# Shaping a nanobody against a DUF1905 protein

How do you grip a surface where acidic and basic side chains sit among greasy ones, beside a strand with exposed backbone? A binder has to replace the water around the polar groups while fitting closely against the rest. That is the problem posed by this site on a DUF1905 domain-containing protein from Desulfobacteria. All structures here are models, and their binding outcomes are computed, not measured.

Target sequence: MKLLEWEVSEDSYQEQINIPKEIRALAGEEGISTEVKQSAAVEILNLTTGESYTGRLAITGTHQLYLPVEIQKMLEGAGRIRIRLI

Starting nanobody: EVQLVESGGGLVQPGGSLRLSCAASGFTFSDYIMSWVRQAPGKGLEWIGTIFTDGSPAYNPSLKSLVTISRDNSKNTLYLQMNSLRAEDTATYYCAAIDSSHQFISRGGFDYWGQGTTVTVSS

Structure prediction before any mutation:
Amino acid sequence: MKLLEWEVSEDSYQEQINIPKEIRALAGEEGISTEVKQSAAVEILNLTTGESYTGRLAITGTHQLYLPVEIQKMLEGAGRIRIRLI
Amino acid sequence: EVQLVESGGGLVQPGGSLRLSCAASGFTFSDYIMSWVRQAPGKGLEWIGTIFTDGSPAYNPSLKSLVTISRDNSKNTLYLQMNSLRAEDTATYYCAAIDSSHQFISRGGFDYWGQGTTVTVSS
Repeated sequence: MKLLEWEVSEDSYQEQINIPKEIRALAGEEGISTEVKQSAAVEILNLTTGESYTGRLAITGTHQLYLPVEIQKMLEGAGRIRIRLI
Repeated sequence: EVQLVESGGGLVQPGGSLRLSCAASGFTFSDYIMSWVRQAPGKGLEWIGTIFTDGSPAYNPSLKSLVTISRDNSKNTLYLQMNSLRAEDTATYYCAAIDSSHQFISRGGFDYWGQGTTVTVSS
């Protein structure tokens, strides 16, 4: 079973979320790029409300997903979220 | 006409188990993301979990140990297995559906909702 997903627990979600090293390695094995200045197709799920986003997000910084403000707003109040590379 | 019809609710003792069903018709079931949501008396809606079109589930962490969501696309049916039930699990349980083409899925934004089935956990 391929598990290109991880959970994050934060008080609030800002502009960027790290892509864990383990997930980057698994993505590479599946031919999915997580390189800086590229983009990744993702599914982000607010595990408190069940609200979700599916789409492409830029990879910036030191292998971080850039979160537009609309996604940050979707994640307000979440303690935990699930992110999946698709 | 689209219909989602929940069934399987009723009275159950604490510690018991129950399986709820949601029979769907009027849309291509396999193209829809399905969710279970519940509402305890006097409370707001609580998301239980979602099962995506590929059969992968996601759960509210507060309920994850108690519930299992599955779907049978050949029968157009969504299931919720609940175990180790407690009095606080007393609620009306709803299934909801939205097609998988949506980029954002908001809490009140499901296309279709069932009328609910009531579960009462009481000794």

Numbering runs sequentially along each chain, without an antibody scheme. In the starting model, the binder's CDR3 loop lies along target residues 51–54 and reaches a nearby helix. Its CDR2 loop faces target E43 and R84, while its framework residues W47 and P61 rest around target L47. Each trial makes one or two replacements in the baseline, the best binder so far.

1. Q103->V changes a CDR3 glutamine that rests on target Y53 and shares a backbone hydrogen bond with target T54. If this replacement were made, binding would probably be compromised. The variant has no reliable pose, but valine, short and branched near the backbone, may cover the tyrosine less well.

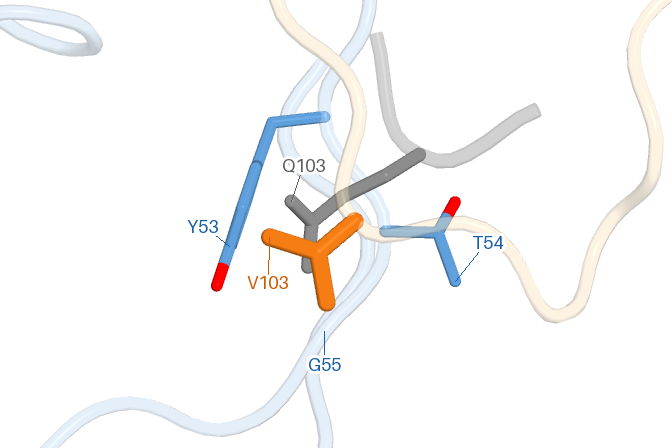
Q103->V beside target Y53, T54 and G55, with the old side chain in gray, the new one in orange and target residues in blue. In every panel, a dashed line is a polar contact in that particular model; the text counts only contacts that most of the models share.

2. F52->V removes a CDR2 ring that lies against target E43. Bearing this replacement, the binder is predicted to bind less strongly. Its placement becomes uncertain, and a plausible reason is that valine cannot span the surface that phenylalanine covers.

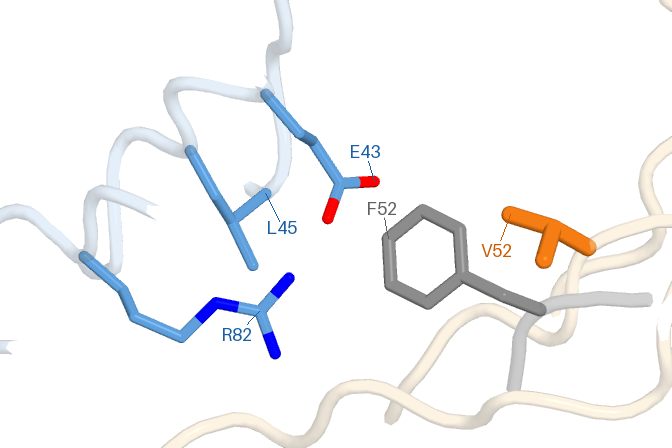
F52->V with target E43, L45 and R82.

3. S106->R lengthens a CDR3 residue that only grazes target E51. If we introduce it, we can expect tighter binding. Arginine makes light contact with target E51, E70 and M74. No salt bridge appears, so the gain may come from a looser attraction between its positive charge and the two glutamates. R106 joins the baseline.

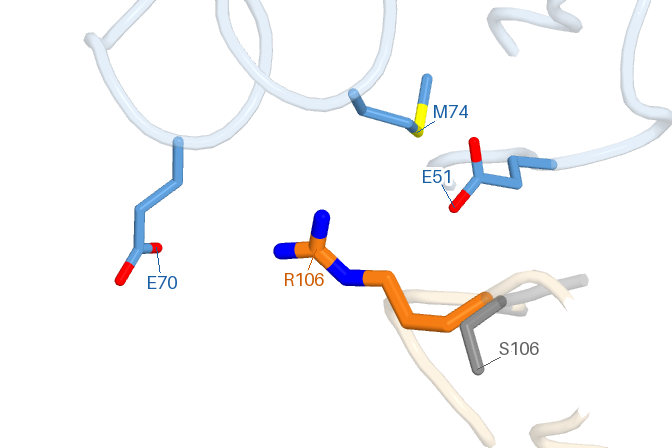
S106->R with target E51, E70 and M74.

4. I105->V trims one carbon from a CDR3 residue whose backbone hydrogen-bonds to that of target S52. If this replacement were made, binding would probably be about the same. Valine keeps the bond, suggesting that the extra carbon contributes little. The baseline retains isoleucine.

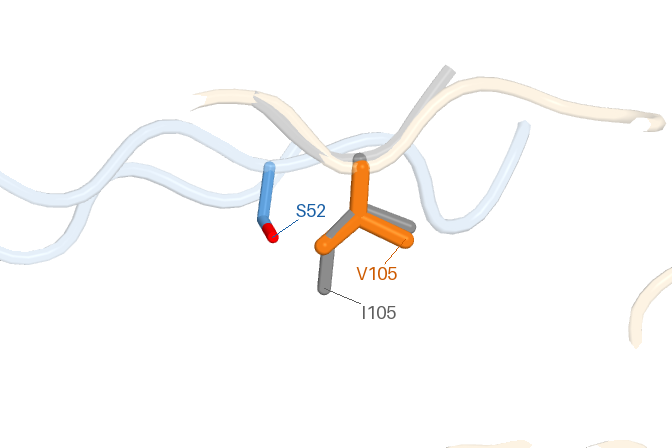
I105->V next to target S52.

5. I105->T + R106->K changes both the backbone partner of target S52 and the arginine near target E51, E70 and M74. Bearing the pair, the binder is predicted to bind far less strongly. No dependable pose emerges. Keeping a positive charge is apparently not enough here, though neither replacement can be blamed alone.

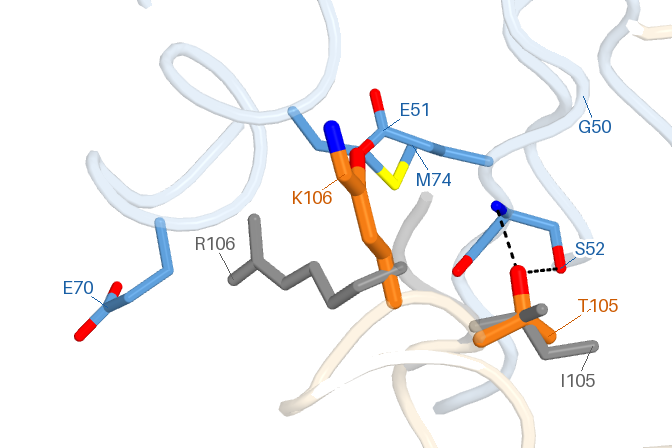
I105->T + R106->K with target G50, E51, S52, E70 and M74.

6. I105->T + R107->Y alters the same partner of target S52, plus a CDR3 arginine that lies on target T49 and E51 and has a backbone hydrogen bond to the latter. If we introduce both, we can expect looser binding. Threonine keeps the backbone pairing and adds hydrogen bonds to target S52, while tyrosine loses the arginine's bond and only brushes its partners. The losses may outweigh the additions.

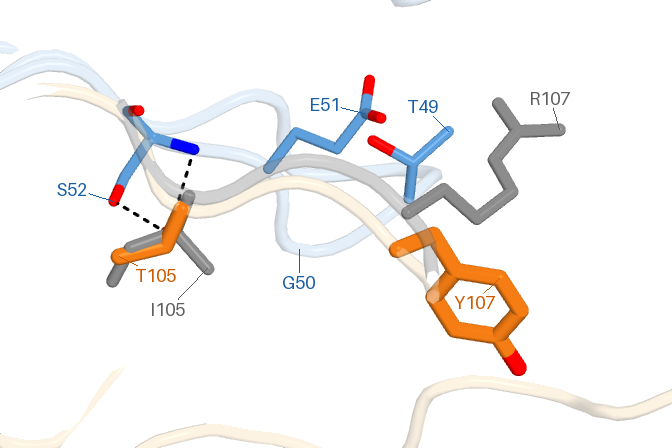
I105->T + R107->Y with target T49, G50, E51 and S52.

7. A58->D + R106->N replaces a CDR2 alanine that skims target L45 and R82, along with the arginine near target E51, E70 and M74. If both were made, binding would probably be severely compromised. The complex cannot be modelled with confidence. Placing a charge beside leucine could be costly, as could removing one near the glutamates.

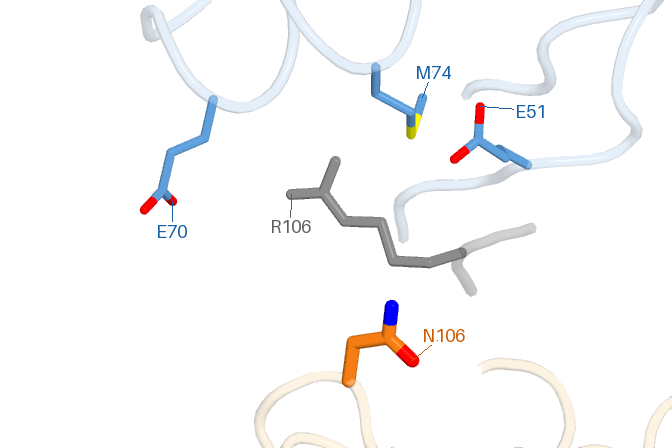
R106->N, with the variant laid onto the earlier design's pose, beside target E51, E70 and M74.

8. A58->V enlarges the alanine that lightly touches target L45 and R82. Bearing valine, the binder is predicted to bind less strongly. The new side chain settles against target L45, and binder R106 against target M74, but binder D54 and S56 lose their salt bridge and hydrogen bond to target R84. The added bulk seems to shift CDR2 away from its polar partner.

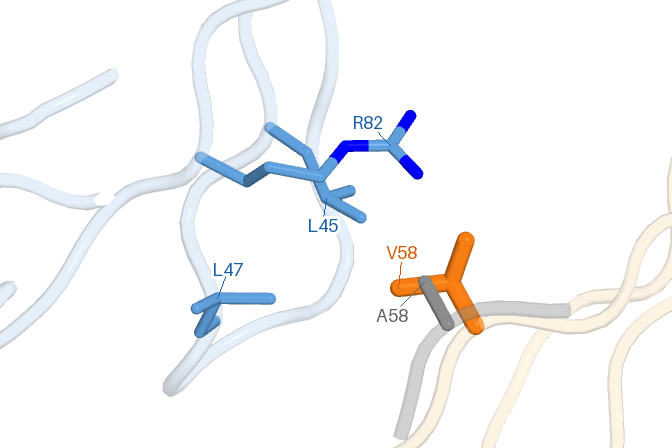
A58->V with target L45, L47 and R82.

9. F104->N replaces the CDR3 ring that nestles between target Y53 and the target's helix residues E70, I71 and M74. If we introduce it, we can expect much looser binding. There is no trustworthy pose, but a small polar amide is probably a poor match for this largely hydrophobic patch.

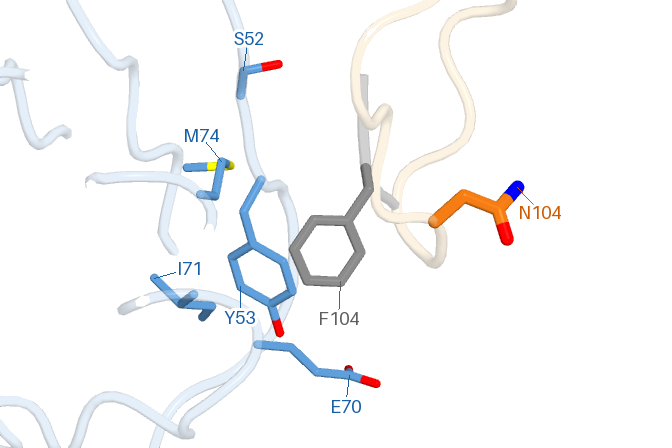
F104->N, with the variant laid onto the earlier design's pose, among target S52, Y53, E70, I71 and M74.

10. P57->E + F104->L changes a CDR2 proline that grazes target R82 and the ring contacting target Y53, E70, I71 and M74. If both were made, binding would probably suffer. Binder E57 gains a backbone hydrogen bond to target R82, and binder R106 leans on target E51 and M74, but leucine keeps only M74 of the ring's partners. Lost packing is a likely cause, although the two effects are not separated.

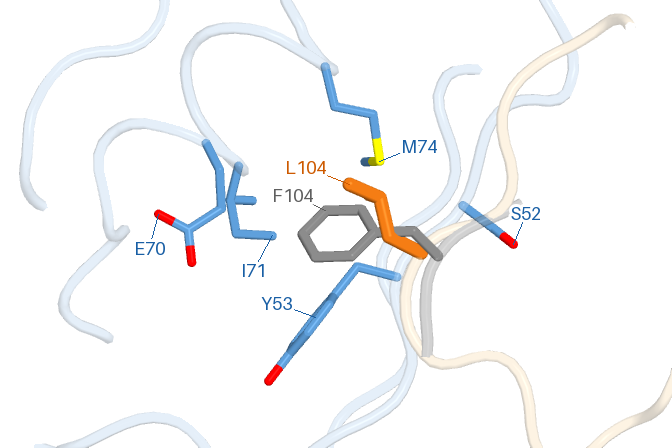
F104->L among target S52, Y53, E70, I71 and M74.

11. A58->F puts a ring where alanine brushes target L45 and R82. Bearing it, the binder is predicted to bind far less strongly. No convincing pose is found. The penalty exceeds valine's, which suggests limited room at this position.

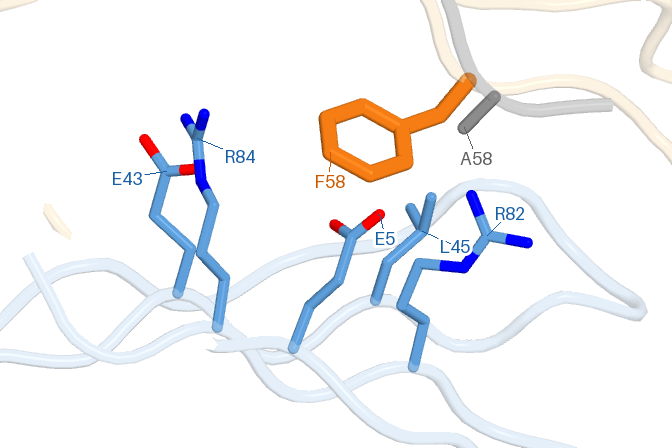
A58->F with target E5, E43, L45, R82 and R84.

12. A58->W brings tryptophan to the same spot beside target L45 and R82. If we introduce it, we can expect much looser binding. The binder's position is again unresolved, and crowding probably overrides any benefit of greasy contact with the leucine.

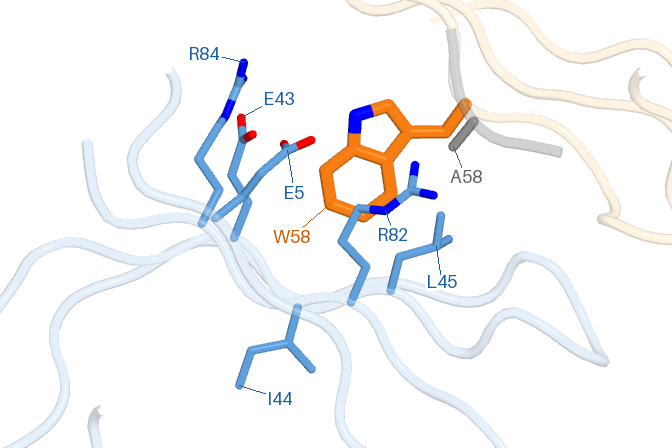
A58->W with target E5, E43, I44, L45, R82 and R84.

13. I105->Q gives the backbone partner of target S52 a longer, polar side chain. If this replacement were made, binding would probably be compromised. Glutamine keeps the pairing and adds a hydrogen bond to that serine, while packing on target E51 passes from binder R107 to R106. The new bond may not repay the cost of stripping water from the amide and rearranging the loop.

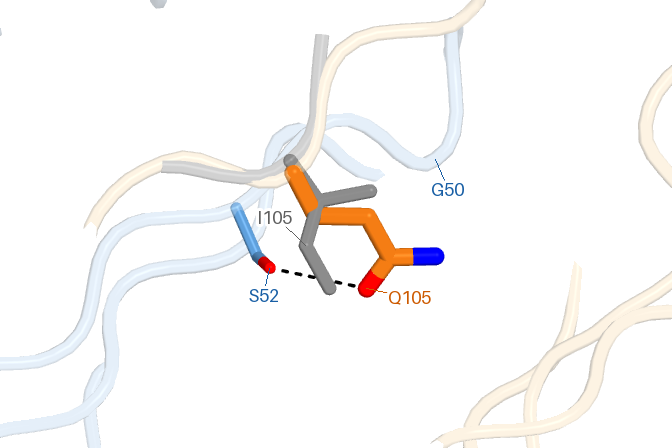
I105->Q with target G50 and S52.

14. F52->L replaces the CDR2 ring, which in this baseline rests on both target E43 and L45. Bearing leucine, the binder is predicted to bind less strongly. Packing against target E43 survives, but that against L45 does not. Together with the valine result, this suggests that the ring's breadth matters beyond its hydrophobicity.

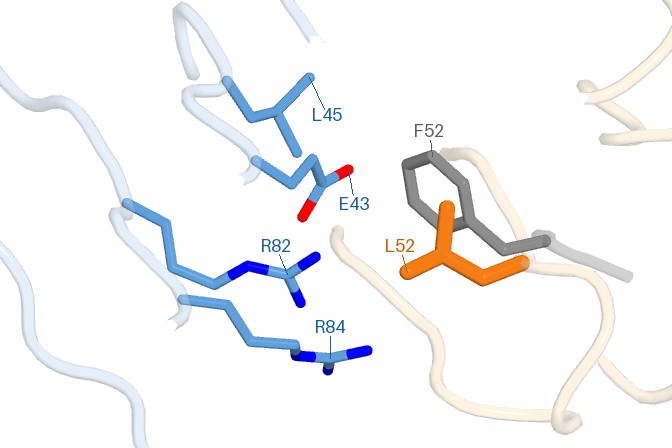
F52->L with target E43, L45, R82 and R84.

15. F104->T puts a short, branched side chain in place of the ring touching target Y53, E70, I71 and M74. If we introduce it, we can expect much looser binding. The variant cannot be placed reliably. Like asparagine, threonine is presumably too small and polar to fill the space between strand and helix.

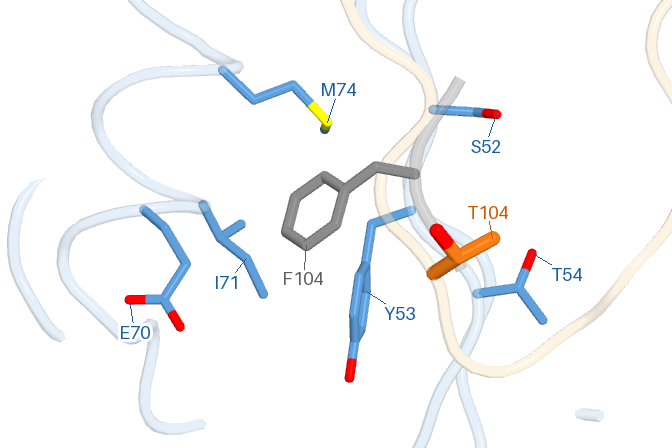
F104->T among target S52, Y53, T54, E70, I71 and M74.

16. F104->K + R106->Y puts a charge where the ring meets target Y53 and the helix, and a ring where arginine skims target E51, E70 and M74. If both were made, binding would probably be severely compromised. No credible pose remains. The two effects cannot be separated, but the aromatic and basic roles do not appear interchangeable.

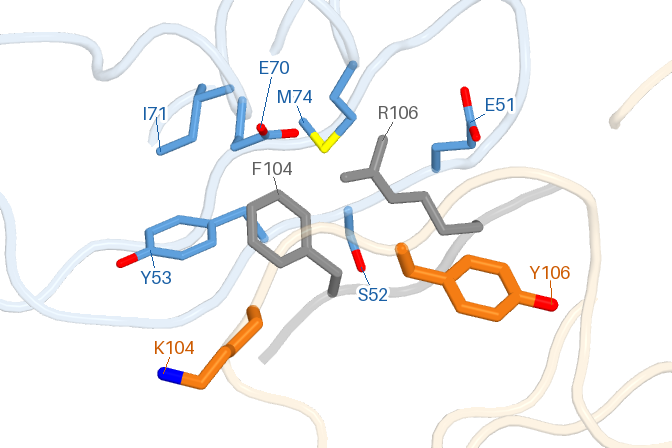
F104->K + R106->Y with target E51, S52, Y53, E70, I71 and M74.

17. Q103->G removes the side chain lying on target Y53, at the residue that pairs backbones with target T54. Bearing glycine, the binder is predicted to bind far less strongly. Its pose is uncertain. Glycine can still form backbone bonds in principle, so lost packing and a floppier loop may explain why it fares worse than valine.

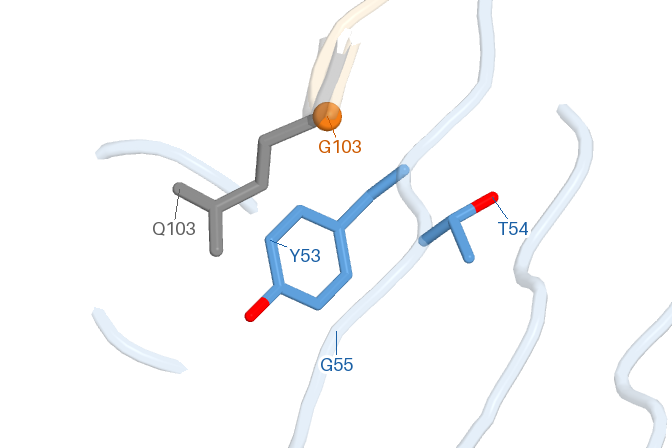
Q103->G with target Y53, T54 and G55.

18. A58->G removes the methyl group from the alanine near target L45 and R82. If we introduce it, we can expect tighter binding. Glycine grazes the same residues, so the contacts do not explain the gain. Since larger residues fare worse here, extra room or backbone freedom may help CDR2 settle. G58 joins R106 in the baseline.

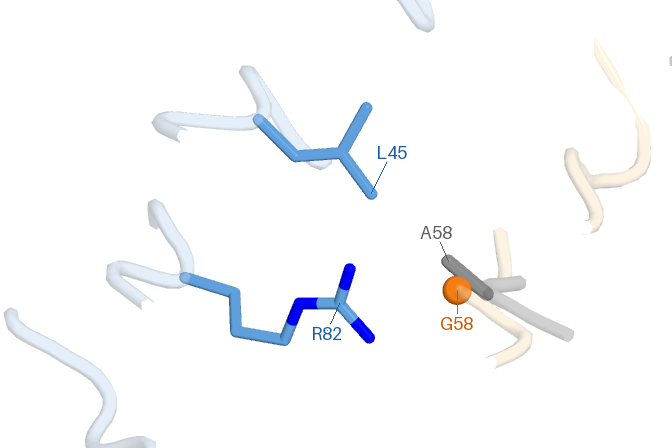
A58->G with target L45 and R82.

19. S56->Y + I105->V changes a CDR2 serine that now only brushes target L3, E5, R82 and R84, and trims the backbone partner of target S52. If both were made, binding would probably be improved. Tyrosine lies snugly against the serine's neighbours and hydrogen-bonds to target E5, while valine preserves the backbone pairing. I105->V alone makes little difference on an earlier baseline, so tyrosine is the likelier contributor, though it is not tested alone. Both replacements are kept.

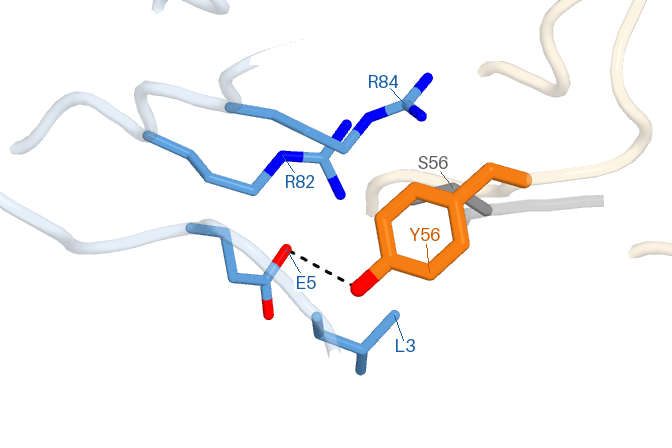
S56->Y with target L3, E5, R82 and R84.

The best design of the series carries S56->Y + A58->G + I105->V + S106->R. It is predicted to bind far better than the starting nanobody, with moderate confidence in the modelled interface.

Final sequence: EVQLVESGGGLVQPGGSLRLSCAASGFTFSDYIMSWVRQAPGKGLEWIGTIFTDGYPGYNPSLKSLVTISRDNSKNTLYLQMNSLRAEDTATYYCAAIDSSHQFVRRGGFDYWGQGTTVTVSS

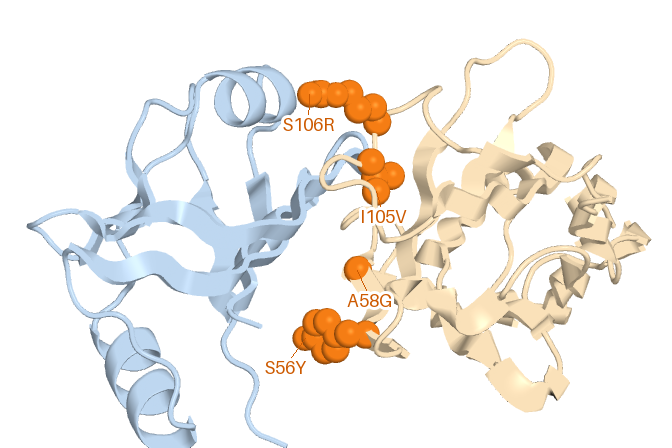
The whole final complex, with the target in pale blue, the binder in pale orange and side chains that differ from the start as orange spheres.

What does this target want from a binder? In CDR3, the predictions favor backbone pairing with target S52 and T54, supported by glutamine at 103 and a branched hydrophobic residue, isoleucine or valine, at 105. Between them, phenylalanine at 104 covers the patch formed by target Y53 and the helix. Arginine is favored at 106, near the target's glutamates, while binder R107 lies on target T49 and E51.

In CDR2, the predictions favor phenylalanine at 52, glycine at 58 and probably tyrosine at 56, which offers both a broad face and a hydroxyl. Binder D54 forms a salt bridge with target R84, and framework W47 and P61 supply further packing, though these three are never varied. The predictions argue against bulk at 58, smaller side chains at 52, 103 or 104, and polar ones at 105, where an extra hydrogen bond does not bring better computed binding.